Engineer: This site mixes greasy helix side chains, charges of both signs and a short loop. How does a nanobody cover the grease while satisfying the polar groups beside it?

The target is a Microbacterium CopG family transcriptional regulator: MAAQQARRRGPQPRGDRVGVTMRVPGDHAETYKQRADDLGIPLSSWITLALAEHEGLPVPDYVQKEIRKASAEREAREREQEINMLDLPRSA

The starting nanobody, numbered sequentially, is: QVQLQESGGGLVQAGGSLRLSCAASGNIDIINIMGWYRQAPGKEREFVAGITFLRTYYADSVKGRFTISRDNAKNTVYLQMNSLKPEDTAVYYCAAGNIGGGPEYWGQGTQVTVSS

The two are predicted to dock like this:
Amino acid sequence: MAAQQARRRGPQPRGDRVGVTMRVPGDHAETYKQRADDLGIPLSSWITLALAEHEGLPVPDYVQKEIRKASAEREAREREQEINMLDLPRSA
Amino acid sequence: QVQLQESGGGLVQAGGSLRLSCAASGNIDIINIMGWYRQAPGKEREFVAGITFLRTYYADSVKGRFTISRDNAKNTVYLQMNSLKPEDTAVYYCAAGNIGGGPEYWGQGTQVTVSS
Repeated sequence: MAAQQARRRGPQPRGDRVGVTMRVPGDHAETYKQRADDLGIPLSSWITLALAEHEGLPVPDYVQKEIRKASAEREAREREQEINMLDLPRSA
Repeated sequence: QVQLQESGGGLVQAGGSLRLSCAASGNIDIINIMGWYRQAPGKEREFVAGITFLRTYYADSVKGRFTISRDNAKNTVYLQMNSLKPEDTAVYYCAAGNIGGGPEYWGQGTQVTVSS
């Protein structure tokens, strides 16, 4: 009982945050999603980034980490694909 | 603490091109804007170009000739300078900080000299 009751909750790596509900035009949402996908981050992180930049607020550390991690992972996958595409001529 | 290291400066003829680089290291998750300022002798340091995760910004005097870009995986920012003019001669400083807070961290600068 105590061990189950004392099971720690996971850390809050993204800090203390407040939920927000919104409705937007569907064609606008398609653009927002594409922008988030271009950076490789969740839609909510992209919205946070865009509003922080617009309002001159600090961008949260976790958003910056998400962007850099996504960029590094993309580069690693591209490098692997280039290596796998290298073939030697059969007649050599 | 964030350290900035510029490279790529030099001497070039008017109409020529140079590419500056700025590598950031240290606690880079506390900065979200990087860019370039320049200072000619006897003048105040002036903004040249800046880049956030979302967009780029340029001073009017360089718009169309200079292009700023970044490599998020390497935490490096580049300034491609084309169609250089003698008036572009200055020490170019890499700067970093947070949007709205102004530059907090500076490189040591790299000299760009454009001869006529």

Analyst: Every structure and outcome here is a computed prediction, not an assay result. At the start, binder Phe53 and Leu54 in CDR2 cover target Leu49, while binder Thr52 and Arg55 engage target Glu53. In CDR1, binder Asp29 pairs with target Arg68.

Engineer: If the D29Q and F53H variant were built, would it beat the starting design?

Analyst: Probably not; it is predicted to fall short. Binder Asp29 forms that salt bridge, and Phe53 rests against target Leu49, Gln64 and Ile67. Glutamine removes the charge and histidine makes the ring more polar. Either could matter, but the variant has no reliable placement to inspect.

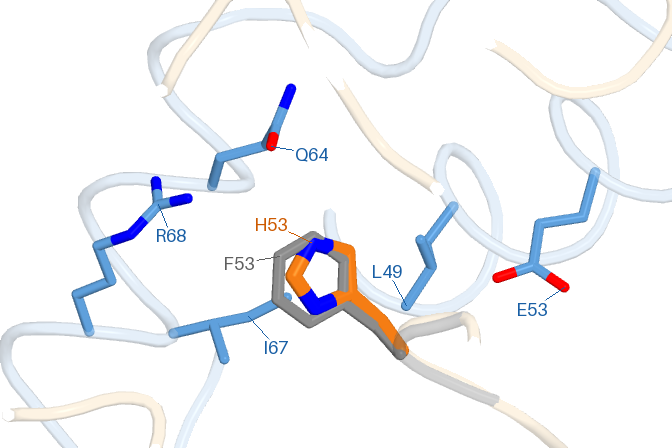
F53H near target Leu49, Gln64 and Ile67, with the old side chain gray, the new one orange and target residues blue. The close-ups each come from a single predicted structure, whose polar contacts are dashed; a bond that most other predictions lack is treated as absent in the text.

Engineer: Is binding diminished with L54W and R55Y?

Analyst: Yes, it is predicted to weaken. Binder Leu54 fits against target Leu49, Ala50 and Glu53, and Arg55 pairs with that glutamate. The rings add bulk and remove a complementary charge, which may explain why no dependable binding arrangement emerges.

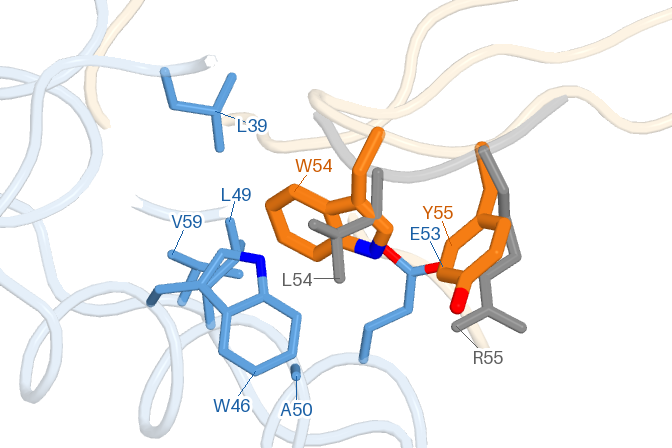
L54W and R55Y laid onto the earlier pose, near target Trp46, Leu49, Ala50 and Glu53.

Engineer: Rate D29M, F53S and G100L as a modification.

Analyst: Harmful to binding, most likely. The binder gives up Asp29's charge and Phe53's ring, while leucine replaces a CDR3 glycine that only grazes target Gly56. The new contacts are too uncertain to read, though serine is small for the surface phenylalanine covers.

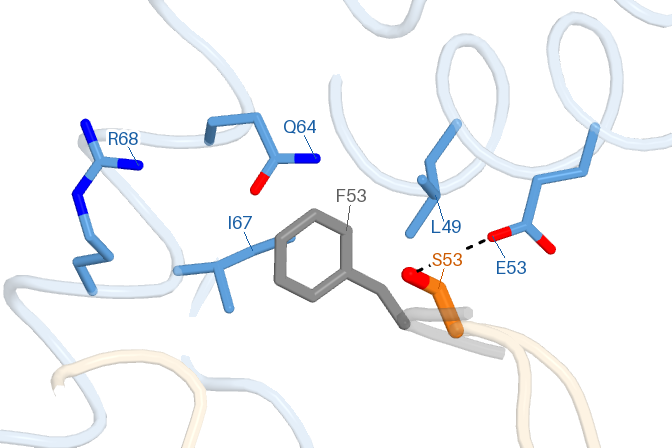
F53S near target Leu49, Gln64 and Ile67.

Engineer: Do I28E and G100L damage the interface?

Analyst: No, binding likely holds. Binder Ile28 lies against target Arg68 and makes a backbone hydrogen bond to it; Glu28 merely brushes it, forming no salt bridge despite the opposite charge. Binder Leu100 gains packing on target Gly56, perhaps offsetting that loss. Neither change is kept.

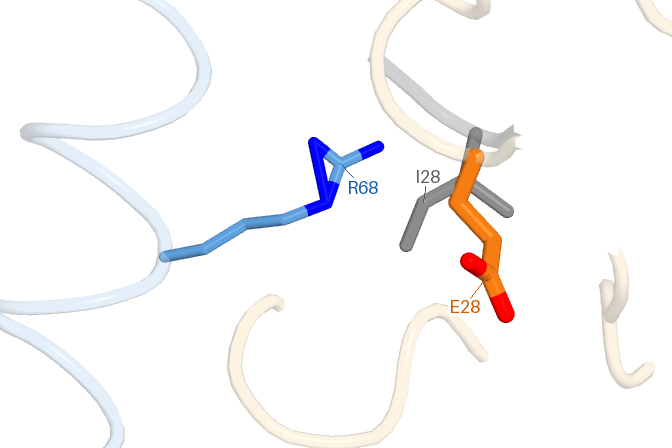
I28E beside target Arg68.

Engineer: Would a variant with F53Y and I99P beat the running best?

Analyst: Most likely, yes, and both changes carry forward. Binder Tyr53 keeps the ring's contacts with target Leu49, Gln64 and Ile67 and adds hydrogen bonds to Gln64 and Arg68. Tyrosine plausibly suits a greasy patch with a polar rim. But binder position 99 also shifts from target Glu53 to Gly56, so the credit cannot be divided.

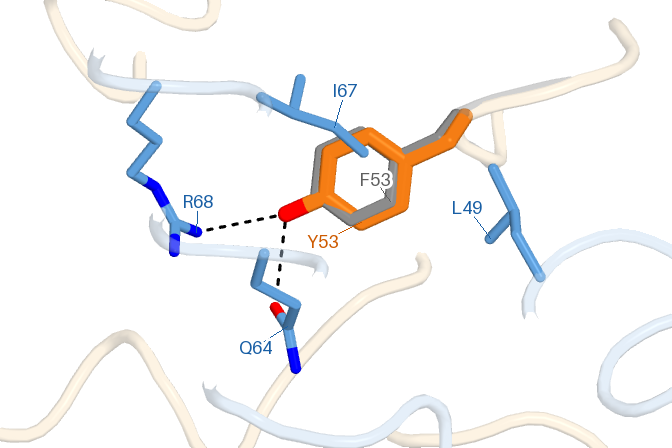
F53Y among target Leu49, Gln64, Ile67 and Arg68.

Engineer: Do T52R and L54Y diminish binding?

Analyst: Yes, sharply, by the prediction. Binder Thr52 hydrogen-bonds to target Glu53, and Leu54 nestles against target Leu49 and Ala50. Arginine looks like a partner for glutamate, but both replacements are much larger and may crowd the helix. The model cannot place this variant with confidence.

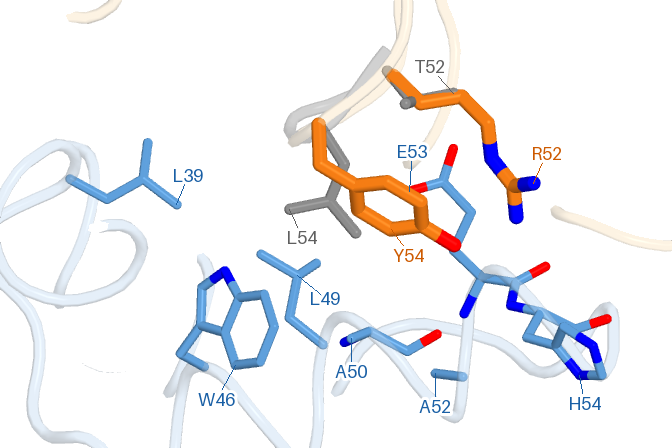
L54Y and T52R laid onto the earlier pose, near target Leu49, Ala50 and Glu53.

Engineer: How do you rate I28T with P99N?

Analyst: Neutral, most likely, so the running best stands. Binder Pro99 rests on target Gly56; Asn99 also reaches Leu57 and hydrogen-bonds to its backbone. Meanwhile binder Thr28 lets go of most of isoleucine's contact with target Arg68. The effects may cancel.

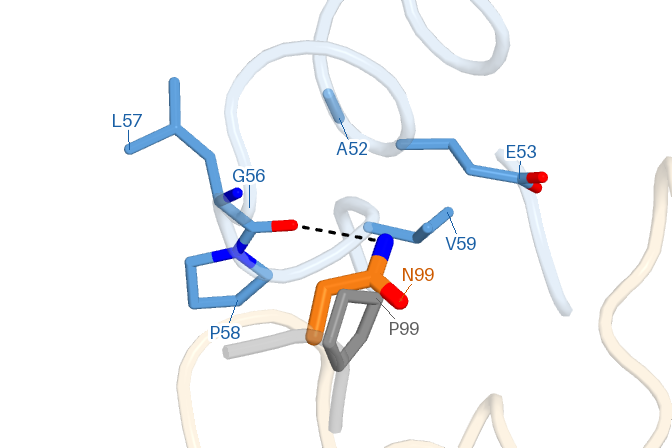
P99N beside target Gly56, Leu57 and Pro58.

Engineer: Does the interface suffer from N32D and G100Q?

Analyst: No, binding likely benefits, and both are kept. Binder Asp32 still packs against target Val59, as asparagine does, and adds a hydrogen bond to its backbone; a carboxylate is a good acceptor for an exposed backbone NH. Binder Gln100 reaches target Pro58, which glycine does not. Elsewhere, binder Leu54 gains a backbone hydrogen bond to target Glu53, while binder Asn75 loses its bond to target Arg68.

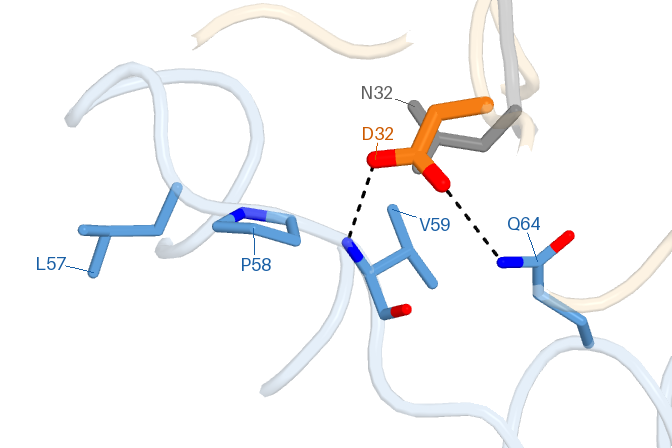
N32D near target Pro58, Val59 and Gln64.

Engineer: Would D32E with P99V outdo the running best?

Analyst: Probably not; it is predicted to fall far short. Binder Glu32 keeps the bond to target Val59 and adds contact with Pro58, and binder Val99 sits on target Gly56 as proline does. Those contacts do not explain the drop. Binder Asp29, however, loses packing and a salt bridge with target Lys65, so the longer acid may displace CDR1.

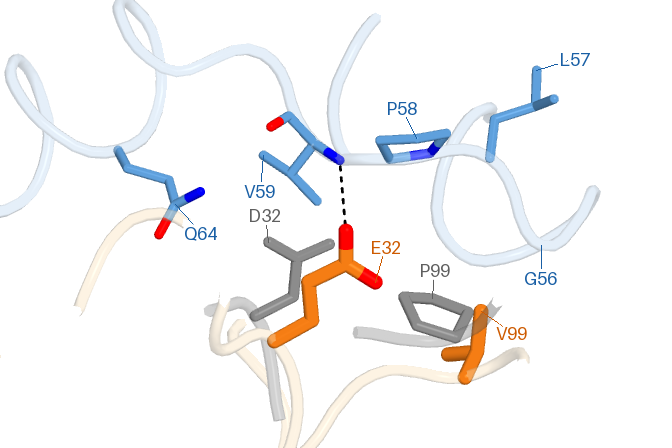
D32E and P99V near target Gly56, Pro58 and Val59.

Engineer: Is binding diminished by D32W, P99N and Q100Y?

Analyst: Yes, it is expected to be. Binder Trp32 spreads over target Leu57, Pro58 and Val59 but gives up the bond to Val59's backbone. Binder Tyr100 leaves target Pro58 to hydrogen-bond with the Gly56 backbone, and Asn99 finds no stable contact. The large rings may keep the binder from seating well against this loop.

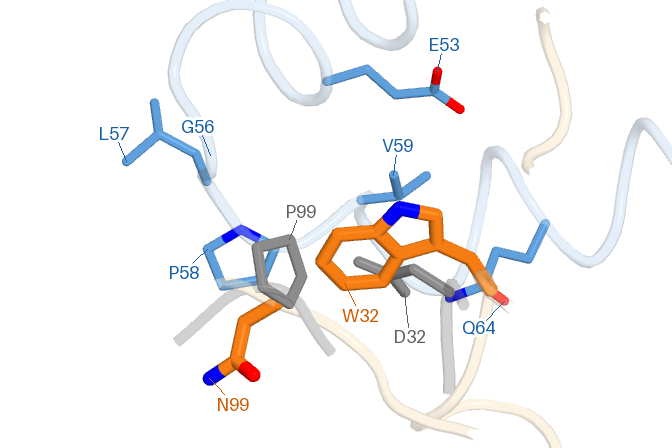
D32W and P99N near target Gly56, Leu57, Pro58 and Val59.

Engineer: Rate I28V, P99N and P103M together.

Analyst: Beneficial, most likely, and they enter the running best. Binder Asn99 keeps proline's contact with target Gly56 and hydrogen-bonds to the Leu57 backbone. Binder Val28 only skims target Arg68, position 103 stays out of steady contact, and binder Tyr53 and Leu54 lose backbone bonds to target Glu53. The new bond may help, but P99N also appears in a neutral step and a losing one, so its neighbors seem to matter.

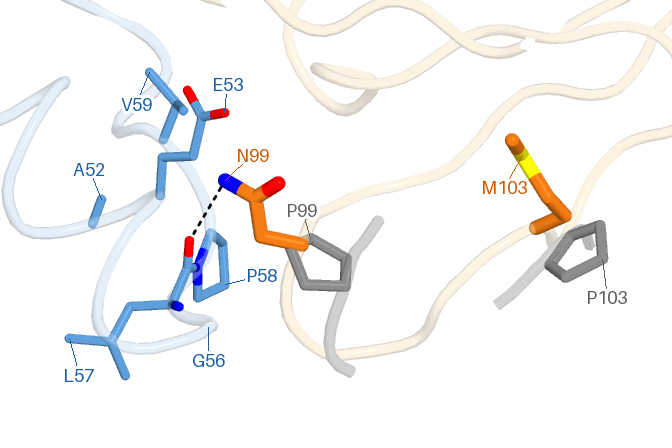
P99N and P103M, with target Gly56, Leu57 and Pro58.

Engineer: Can you tell me whether T52S and N99V damage the interface?

Analyst: Yes, binding likely suffers. Binder Ser52 keeps the hydrogen bond to target Glu53 but loses the packing that threonine provides. Binder Val99 touches target Gly56 and Leu57, yet its side chain cannot hydrogen-bond. The CDR2 backbone bonds to target Glu53 return, apparently without making up for these losses.

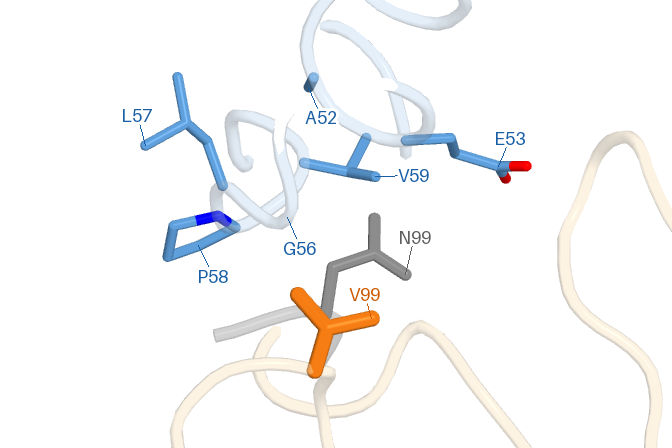
N99V beside target Gly56, Leu57 and Pro58.

Engineer: If built, would the D29E and N98F variant beat the running best?

Analyst: Probably not; the prediction puts it far behind. Binder Asp29 lies against target Asp61 and Lys65 and pairs with Arg68. Glu29 loses the salt bridge and brings its charge close to Asp61, suggesting that reach matters as well as charge. Binder Phe98 stays on target Pro58, but Asn99 loses its bond to target Leu57 and Gln100 slips off Pro58.

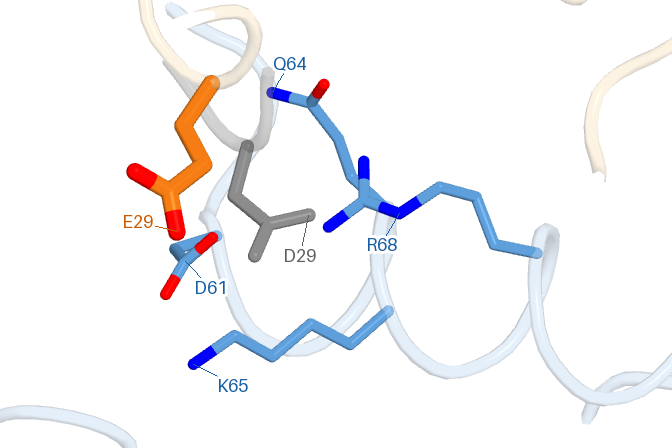
D29E among target Asp61, Gln64, Lys65 and Arg68.

Engineer: Do D29R and L54D diminish binding?

Analyst: Yes, greatly, in the model. The nanobody adopts a different pose, with neither new residue in stable contact. In the earlier pose, binder Arg29 would face target Lys65 and Arg68, and binder Asp54 would put a negative charge between greasy target Leu49 and acidic Glu53. Both look like poor matches.

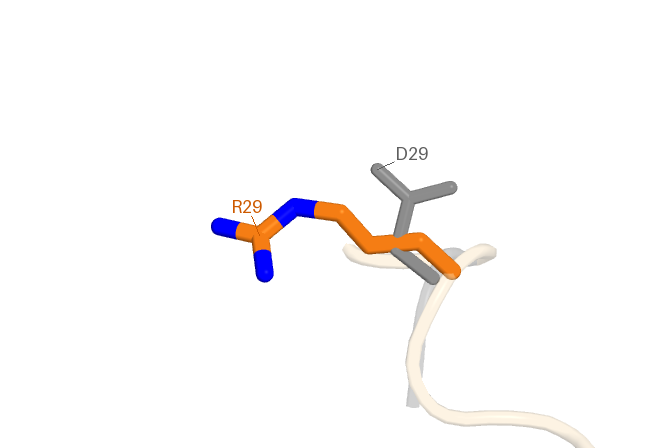
D29R, with the old binder laid onto the new pose and no target residue close enough to draw.

Engineer: What is your rating for D29N, L54R and Q100L?

Analyst: Very harmful, most likely, with no trustworthy pose. Binder Asn29 keeps aspartate's size but cannot form its salt bridge with target Arg68. Arg54 puts a long, charged chain where leucine covers target Leu49 and Ala50, and Leu100 replaces the glutamine resting on target Pro58. Their shares cannot be separated.

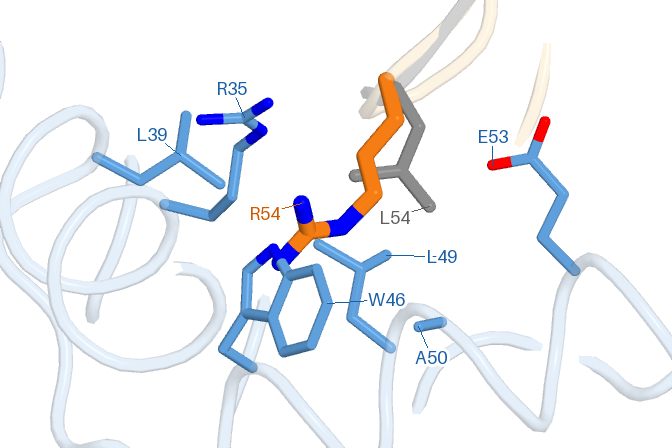
L54R laid onto the earlier pose, near target Trp46, Leu49, Ala50 and Glu53.

Engineer: Do D29W, I31S and N98W damage the interface?

Analyst: Yes, binding likely suffers badly. Binder Trp29 lies on target Gln64 and Lys65 without the salt bridge to Arg68, and Ser31 loses the backbone bond that Ile31 makes to Gln64. Binder Trp98 still meets target Pro58, but Asn99 and Gln100 lose their holds on target Leu57 and Pro58. Phe98 comes with the same losses, hinting that a ring here disturbs CDR3.

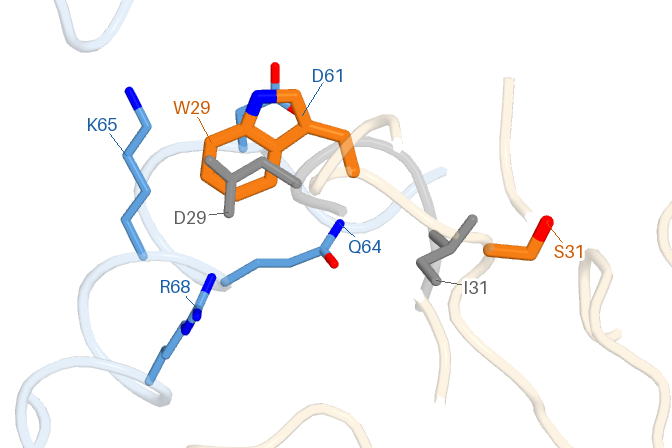
D29W and I31S near target Asp61, Gln64, Lys65 and Arg68.

Engineer: Would M34R with G101S beat the running best?

Analyst: Most likely, yes, and both are kept. Neither binder position, in CDR1 and CDR3 respectively, touches the target steadily before or after, and binder Ile31 loses its backbone bond to target Gln64. The contacts do not explain the gain; an effect on loop shape is only a guess.

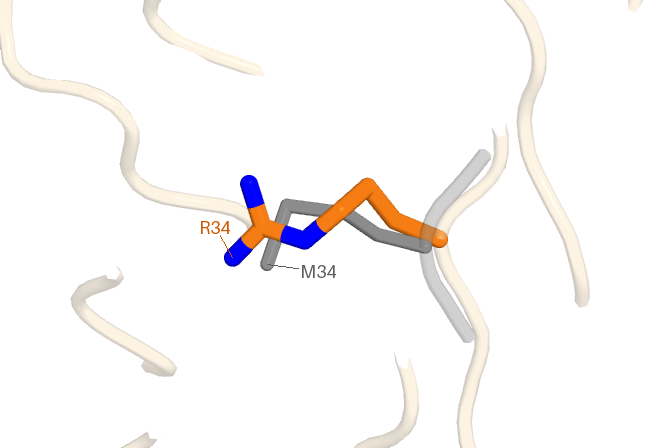
M34R, with no target residue close enough to draw.

Engineer: Which design comes out best overall?

Analyst: That one, carrying I28V, N32D, M34R, F53Y, I99N, G100Q, G101S and P103M. It is predicted to bind far better than the start, with a confidently modelled interface.

Its sequence is: QVQLQESGGGLVQAGGSLRLSCAASGNVDIIDIRGWYRQAPGKEREFVAGITYLRTYYADSVKGRFTISRDNAKNTVYLQMNSLKPEDTAVYYCAAGNNQSGMEYWGQGTQVTVSS

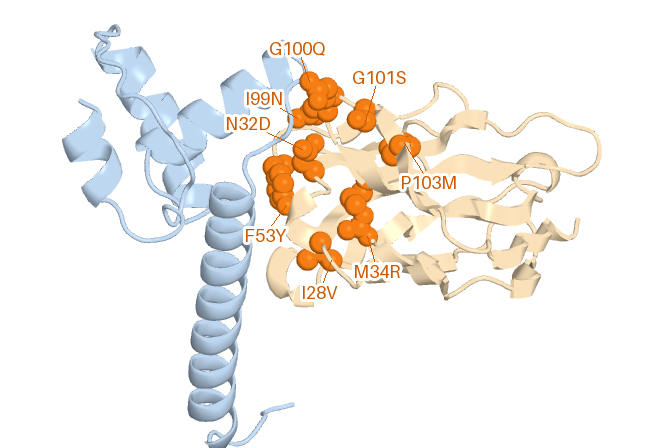
The final complex, with the target pale blue, the binder pale orange and side chains that differ from the start as orange spheres.

Engineer: So what does this target want from a binder?

Analyst: On the helices, the predictions favor a short acid at binder position 29 for target Arg68, threonine at 52 for target Glu53, tyrosine at 53 to cover target Leu49 and Ile67 while bonding to Gln64, and leucine at 54 against target Leu49 and Ala50. Binder framework residues Asn72, Ala73 and Asn75 add contacts with target Ile67, Ser71 and Arg68.

Along the target's loop, they favor modest polar side chains: binder Asp32 and Asn99 bonding to the backbone of target Val59 and Leu57, with binder Asn98 and Gln100 against target Pro58.

They disfavor removing, reversing or extending the charge at binder position 29, rings or charges at 54, losing the hydrophobic ring at 53, and extra bulk at 32, 52 or 98. Since every step combines changes, these preferences are inferences, and the firmest concern Asp29 and Leu54, where every replacement tried belongs to a variant predicted to bind worse.